Client: The target is an acetyltransferase from uncultured Alistipes sp.

Target sequence: MLHALNPAVSKSATVDRKAYVGRFDCLRLGASSGLGAGFRMQNVELSIGRDVMCAEGVLILGGGHRHESLERPMRCQGSLGKTRLTIGDDVWIGARAVILAKDYAIGRGAIIGAGAVVTKAVPDYAVVAGNPAKIIKYRNR

Starting binder: DLDSIDRGDFSEYLKRYISLLSPEAKELKKIFKKIVKKYDKYDKSGSDKDFKKFIKYVEKKRPKYMALFSKYGRSYDEEYDRRYR

Computed backbone of the complex, before any changes:
Amino acid sequence: MLHALNPAVSKSATVDRKAYVGRFDCLRLGASSGLGAGFRMQNVELSIGRDVMCAEGVLILGGGHRHESLERPMRCQGSLGKTRLTIGDDVWIGARAVILAKDYAIGRGAIIGAGAVVTKAVPDYAVVAGNPAKIIKYRNR
Amino acid sequence: DLDSIDRGDFSEYLKRYISLLSPEAKELKKIFKKIVKKYDKYDKSGSDKDFKKFIKYVEKKRPKYMALFSKYGRSYDEEYDRRYR
């Protein structure tokens, strides 16, 4: 039914009943892609390509909170608004990975290891792991 | 805790979405309340006729509600953050 509200979510895509996408207009989701149980996106405009596997409990966090002033509580300084993240085709995002969306891309064919904390762009076919995530190899090399 | 937006949870997703809209977003709330009514009729009946009516209404209103999101989207995000932060 999400496709009916927003055609940018492919009819062949699967969004688990326990996934949370918030505002449906902030998501583009390509054909045969899936968002697993416990998936959550916040403060992000998210574009996901085709054939993407998003395992259980993946968290995508955009935006941020202002904190420049030391004279007021941070909760009183406002938010930075939404940021963007692009995820290419044929990406595999491992269980409970965290992606800090800061207007970058996760390249085609990349693998995000389970529990990884991604803080910057991931090249095509790169395998990343850890916190912060580092490239541990390339699938095509 | 957070419910799916697919299959049998669609009506509940839209109702929660409506509850997060600004009180001033009256036209947007009206549109989605009617979408919920049409979906619930289809969900009860299972008929192709009711599904087509639901889809036709959604498609008719999509340009309008997508435009209204640009106006009320930030207030929605702020209310969500207040409830679930």
């Amino acid at each position: 039914m999400l496709h009916a509200l927003n055609p940018a979510v492919s009819k062949s895509a699967t969004v688990d009943r326990k996934a949370y996408v918030g505002r449906f207009d902030c998501l583009r989701l390509g054909a045969s892609s899936g968002l697993g149980a416990g998936f959550r996106m916040q403060n992000v405009e998210l574009s996901i390509g085709r054939d993407v596997m998003c395992a259980e409990g993946v968290l995508i966090l955009g935006g941020g909170h202002r904190h420049e002033s030391l004279e007021r509580p941070m909760r009183c300084q406002g938010s930075l608004g939404k940021t963007r993240l692009t995820i290419g085709d044929d990406v595999w995002i491992g269980a409970r990975a965290v992606i800090l969306a800061k207007d970058y891309a996760i390249g085609r064919g990349a693998i995000i290891g389970a529990g990884a904390v991604v803080t910057k762009a991931v090249p095509d076919y790169a395998v990343v792991a850890g916190n912060p995530a580092k490239i541990i190899k390339y699938r095509n090399r | 805790d957070l419910d799916s937006i697919d299959r049998g949870d669609f009506s509940e997703y839209l109702k929660r979405y409506i509850s997060l809209l600004s009180p001033e977003a009256k036209e947007l709330k009206k549109i989605f309340k009617k979408i919920v009514k049409k979906y619930d009729k289809y969900d009860k009946s299972g008929s192709d006729k009711d599904f087509k009516k639901f889809i036709k209404y959604v498609e008719k209103k999509r340009p309008k509600y997508m435009a209204l999101f640009s106006k009320y989207g930030r207030s929605y995000d702020e209310e969500y953050d207040r409830r679930y932060r």

Consultant: All structures and binding effects here, however plausible, are computed predictions rather than measurements.

Client: The first round pairs binder mutations L2→D and Y76→F. Loop residue L2 has no steady contact; Y76, in helix 3, rests on target R23. I only have budget for improved binding. Does this qualify?

Consultant: It qualifies: predicted binding rises sharply, making this the running best. D2 stays unengaged, while F76 covers target G22 and R23. Shedding the hydroxyl may let the ring sit closer, though either mutation could contribute.

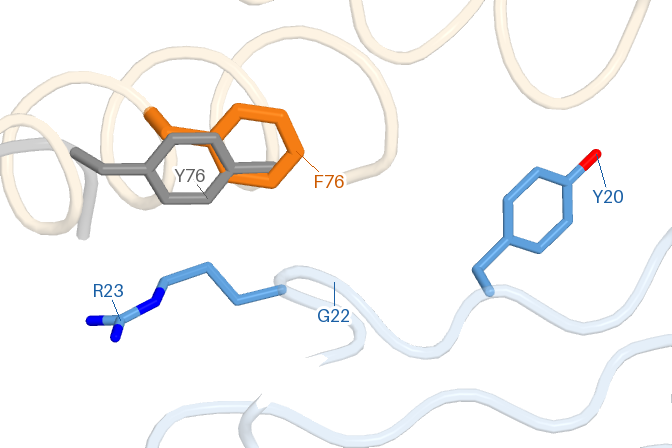
Y76→F near target Y20, G22 and R23, with the old side chain gray, the new orange and the target blue. The close-ups each come from a single predicted structure, whose polar contacts are dashed; a bond that most other predictions lack is treated as absent in the text.

Client: Y13, in helix 1, and Y65, in helix 3, hydrogen-bond to the target backbone at A19 and L5 respectively; Y65 also touches L5 and F24. How does binding compare after Y13→N and Y65→F?

Consultant: It is predicted to be far worse than the running best. No reliable pose emerges, perhaps because both tyrosine hydroxyls are gone.

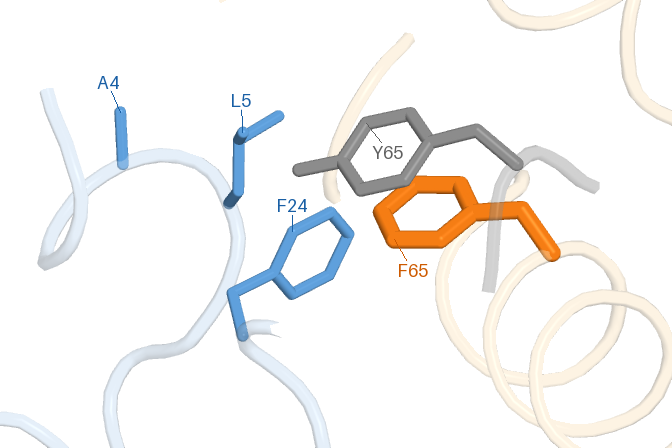
Y65→F beside target A4, L5 and F24.

Client: Loop residue D6 grazes target M1, and L14, in helix 1, meets target L5. How does D6→N with L14→A stack up?

Consultant: Far behind in predicted binding. Neither replacement holds a contact. Alanine is probably too short to cover L5.

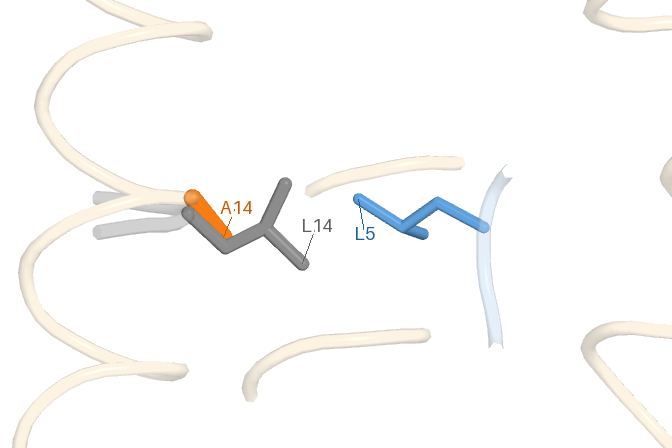
L14→A beside target L5.

Client: Loop residue I5 makes backbone hydrogen bonds with target M1 and V15 and leans on V15; F76 covers G22 and R23. Say whether I5→Y with F76→Y raises binding.

Consultant: It doesn't; predicted binding falls steeply. Y5 trades those contacts for target R17, and Y76 keeps only R23. That fits a preference for phenylalanine at 76, but the loop change could also be responsible.

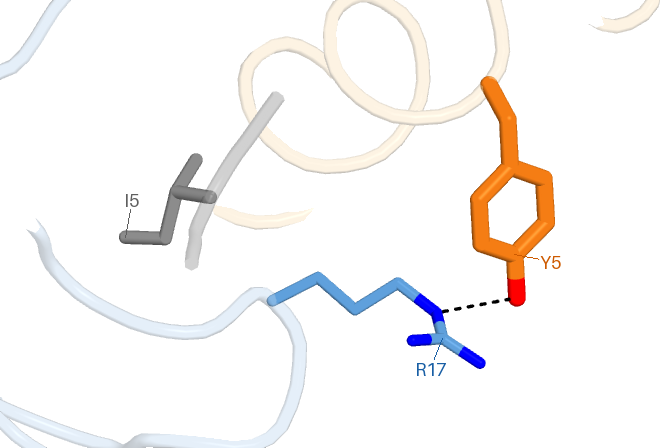
I5→Y near target R17, with the old binder overlaid on the new pose.

Client: Loop residue S4 touches target T14; F10, in helix 1, sits against M1 and L5. S4→N plus F10→Y: good idea or bad?

Consultant: Bad idea; predicted binding drops. N4 loses T14, while Y10 keeps both partners. A hydroxyl may suit that greasy patch poorly.

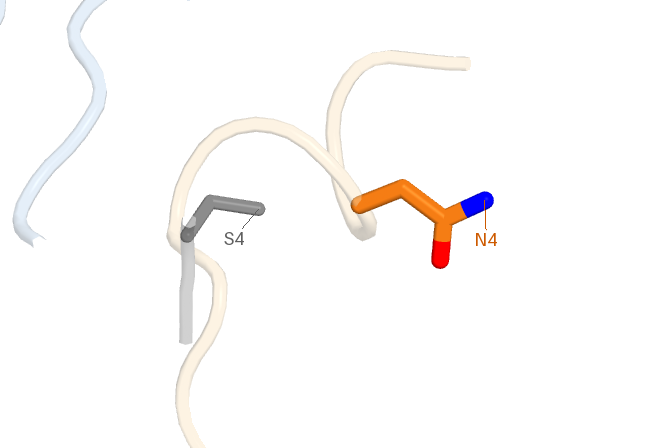
S4→N, with the old binder overlaid on the new pose.

Client: F10 covers target M1 and L5, and F69, in helix 3, meets R23 and F24. Do F10→G and F69→L earn a place in my budget?

Consultant: They don't; predicted binding goes down. G10 only brushes M1, and L69 shifts to F24 and D25. Glycine likely leaves a hydrophobic gap and loosens the helix.

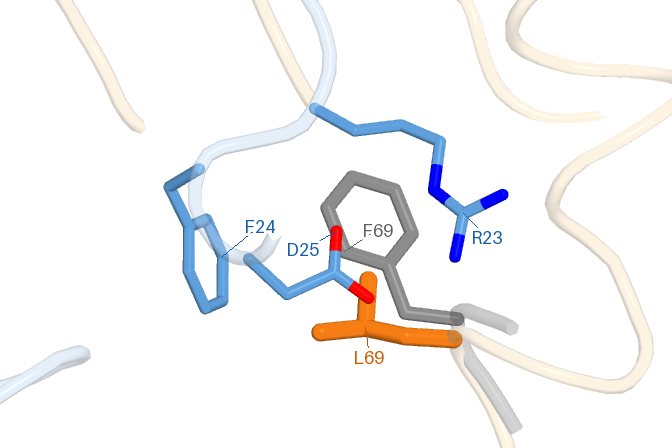
F69→L beside target R23, F24 and D25.

Client: S4 contacts target T14, and F32, in helix 2, contacts F24. Following S4→A and F32→M, how does the binder compare?

Consultant: It binds much worse in the prediction. A4 gains a backbone hydrogen bond with target V15 and touches V15 and D16; M32 retains F24. These contacts don't explain the loss.

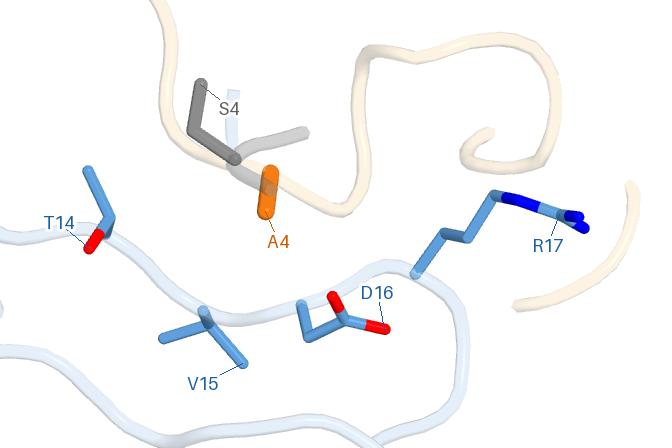
S4→A near target T14, V15, D16 and R17.

Client: Y17, in helix 1, hydrogen-bonds to target G22's backbone and touches G22 and F24. Y65 bonds to L5's backbone and touches L5 and F24. Where do Y17→L and Y65→L land?

Consultant: Far behind the running best, by prediction. Both leucines keep only F24. They offer hydrophobic bulk but cannot donate the side-chain hydrogen bonds, which probably matters.

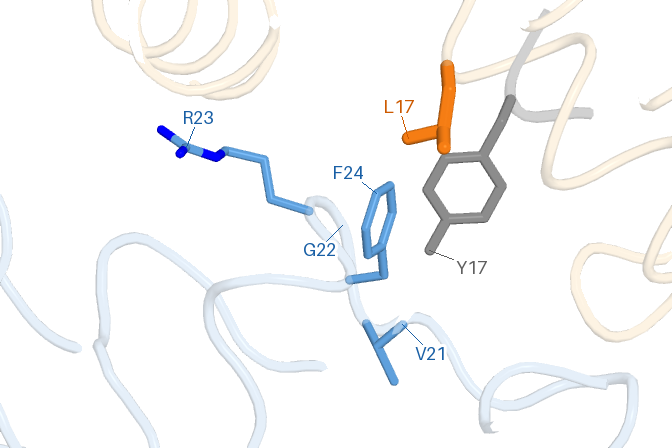
Y17→L beside target V21, G22, R23 and F24.

Client: Y65 has that bond to target L5, while D77, in helix 3, touches R23 and forms a salt bridge with K82. Does Y65→F with D77→N raise binding?

Consultant: No, it greatly lowers predicted binding. The pose moves, F65 keeps its packing without the hydrogen bond, and neutral N77 hardly reaches K82. Every Y65 replacement so far fares poorly, suggesting its hydroxyl matters, although each has a companion mutation.

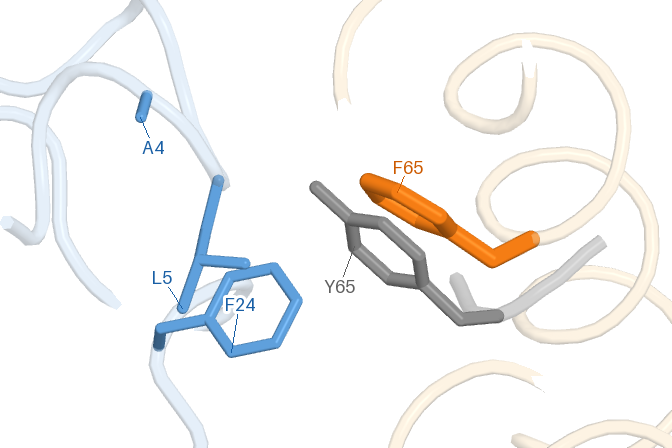
Y65→F beside target A4, L5 and F24.

Client: Y39, in helix 2, touches target M1; terminal R85 has no lasting partner. Is Y39→F with R85→G a good idea?

Consultant: A bad one; modelled binding declines. F39 keeps M1, and G85 skims R40 and Q42. Elsewhere, binder F76 loses G22, but the cause is unclear.

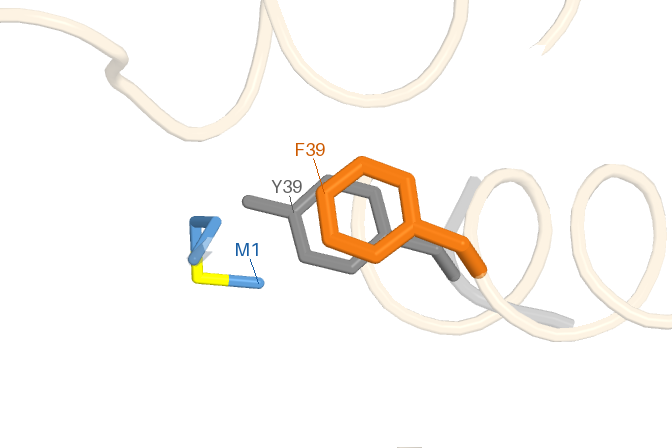
Y39→F beside target M1.

Client: In helix 3, M66 touches target N6 and F24, and F69 touches R23 and F24. Do M66→F and F69→M qualify for my budget?

Consultant: They do; predicted binding rises, and this becomes the running best. F66 adds D25 to its partners, while M69 meets F24 and D25. Binder Y13 gains packing against target L2, L5 and V21. Relocating the ring may improve the fit around F24, though neither mutation is isolated.

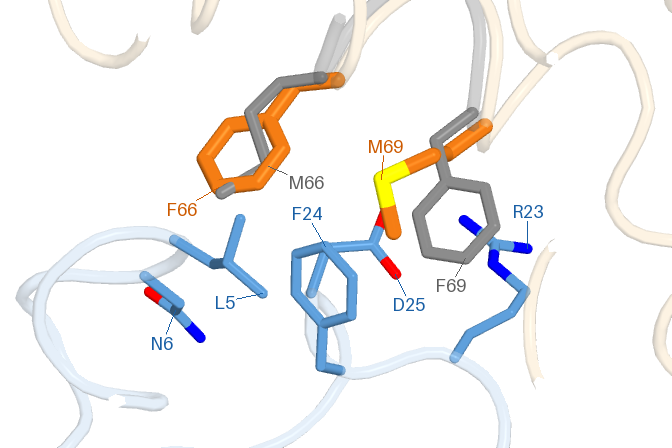
M66→F and F69→M near target L5, N6, R23, F24 and D25.

Client: Loop residues D2 and S4 now lack steady contacts. How does binding compare following D2→H and S4→W?

Consultant: It is predicted to be comparable, so the running best stays. H2 remains unengaged. W4 makes a backbone hydrogen bond with target M1 and touches H3, A4 and K11. Contacts from a flexible end may buy little.

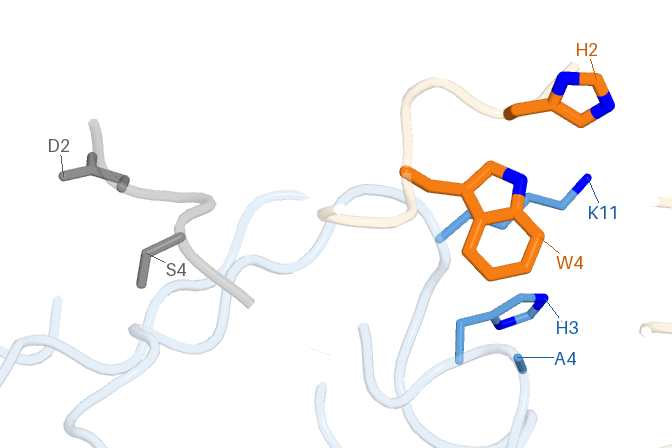
S4→W and D2→H near target H3, A4 and K11, with the old binder overlaid on the new pose.

Client: D9, in helix 1, forms a salt bridge with target R17; F66 covers N6, F24 and D25. How does D9→Q with F66→I stack up?

Consultant: Behind in predicted binding. Q9 touches R17 without pairing charges, and I66 scarcely reaches D25. Either the lost charge or the lost ring could account for it.

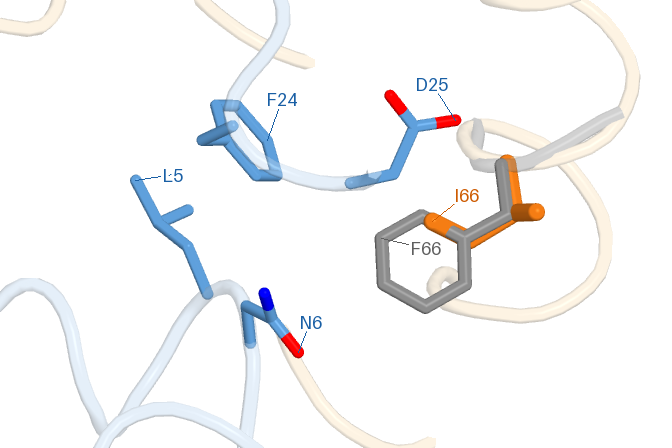
F66→I near target L5, N6, F24 and D25.

Client: F66 covers target N6, F24 and D25. Y80, in helix 3, hydrogen-bonds to the backbone of Y20 and M41 and touches Y20, G22 and Q42. Say whether F66→Y with Y80→K raises binding.

Consultant: It doesn't; predicted binding plunges. Y66 keeps F24 and D25 and hydrogen-bonds to N6, but K80 holds nothing. Losing Y80's ring and hydroxyl is the likelier cause.

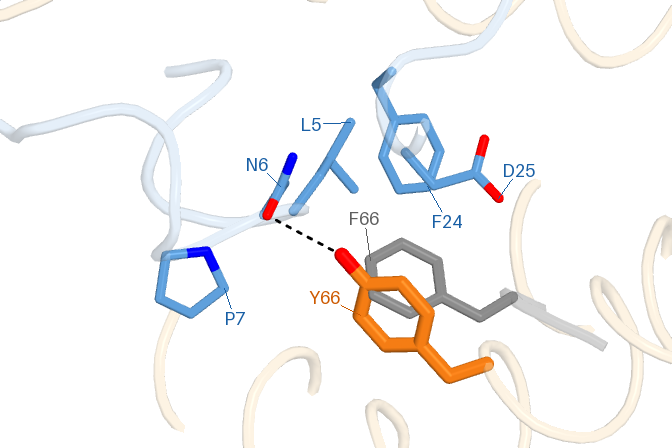
F66→Y near target L5, N6, P7, F24 and D25.

Client: I5 now just brushes target M1, while F76 lies on G22 and R23. I5→L plus F76→M: good or bad?

Consultant: Bad; predicted affinity falls a long way. L5 of the binder meets target L2, and M76 loses G22. A plain, flat ring may fit best over that glycine, though position 5 again changes too.

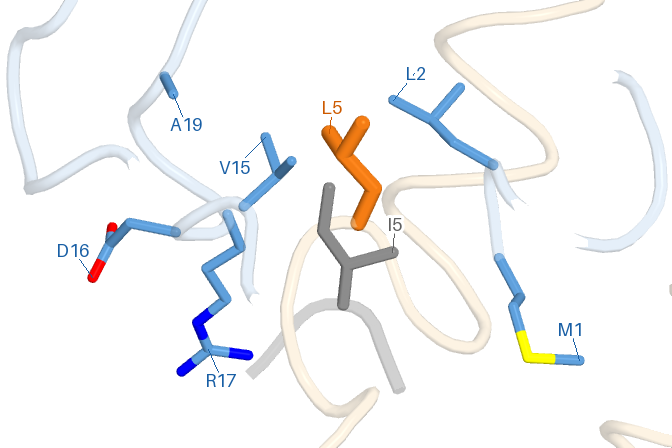
I5→L near target M1, L2, V15, D16, R17 and A19.

Client: In helix 3, R62 hydrogen-bonds to the backbone of target A4 and L5 and touches P7; R74 grazes S79. Are R62→F and R74→M worth my budget?

Consultant: No; predicted binding is far weaker, and no dependable pose remains. Phenylalanine cannot replace arginine's hydrogen bonds, a plausible reason.

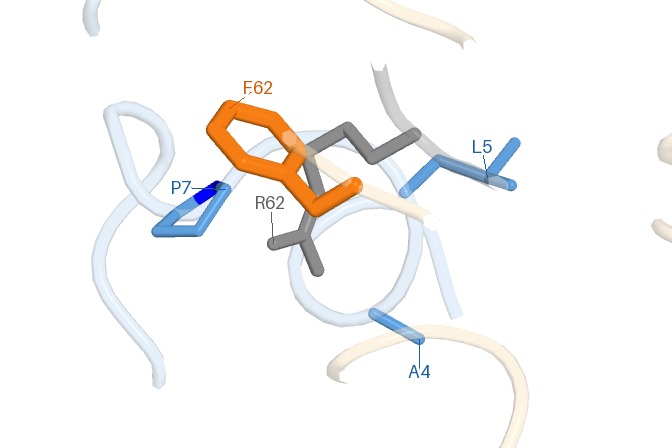
R62→F beside target A4, L5 and P7.

Client: F54, in helix 3, rests on target A4, and R85 skims R40. How does the binder compare after F54→Y and R85→Q?

Consultant: It is expected to bind worse. Y54 keeps A4, and Q85 grazes Q42. Binder R62 loses its bond to target L5, so the added hydroxyl may disturb that neighborhood.

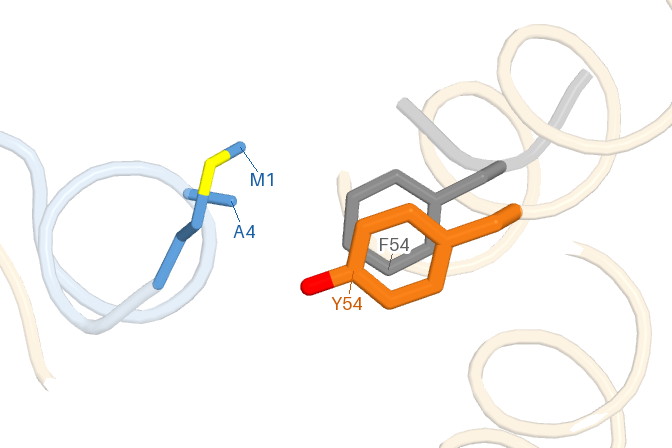
F54→Y beside target M1 and A4.

Client: F10 sits against target M1 and L5, and I35, in helix 2, also meets L5. How does F10→H with I35→Q stack up?

Consultant: Far behind in the prediction, with no trustworthy pose. Polar side chains probably make a poor cradle for target L5.

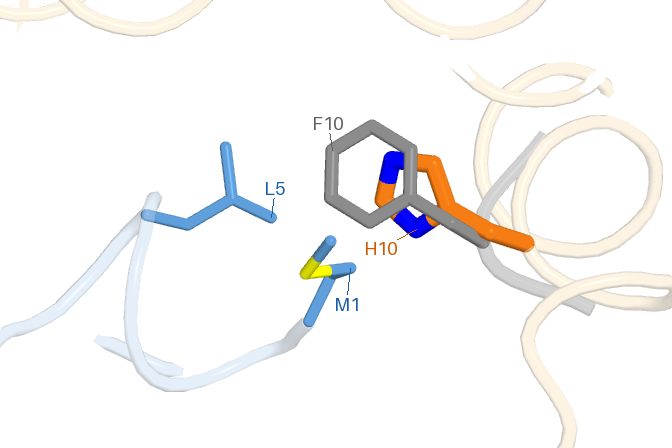
F10→H near target M1 and L5, with the variant overlaid on the earlier pose.

Client: Which design is best overall?

Consultant: The one carrying L2→D, Y76→F, M66→F and F69→M, predicted to bind far better than the start.

Final binder: DDDSIDRGDFSEYLKRYISLLSPEAKELKKIFKKIVKKYDKYDKSGSDKDFKKFIKYVEKKRPKYFALMSKYGRSFDEEYDRRYR

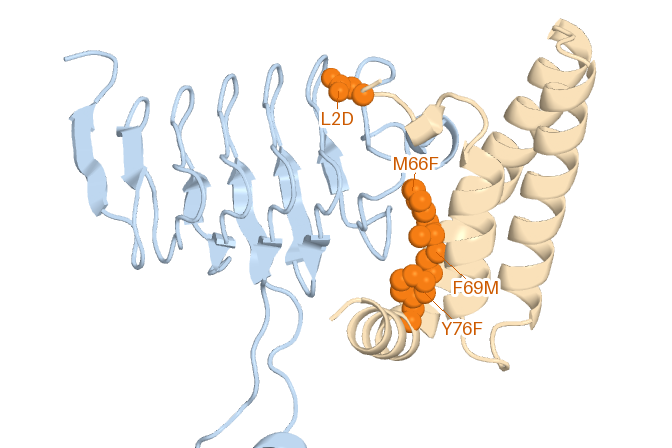
The final complex, with the target pale blue, the binder pale orange and mutated side chains as orange spheres.

Client: What does this target want from a binder?

Consultant: The predictions favor hydrophobic cover for two target patches. Binder F10, Y13, L14, I35 and F54 surround the target's N-terminal stretch, especially L5. Binder Y13, Y17, F32, Y65, F66 and M69 gather around target F24, with F76 nearby over G22 and R23.

They also favor side chains that hydrogen-bond to the target backbone: R62 to A4 and L5, Y65 to L5, and Y80 to Y20 and M41. Acidic D9 and E12 pair with target R17, and D77 with K82.

The predictions argue against shrinking the hydrophobic residues around target L5 or making them polar, removing those hydrogen-bond donors, neutralizing the salt bridges, or counting on extra contacts from the binder's N-terminal loop. Because mutations come in pairs, each position's individual contribution remains an inference.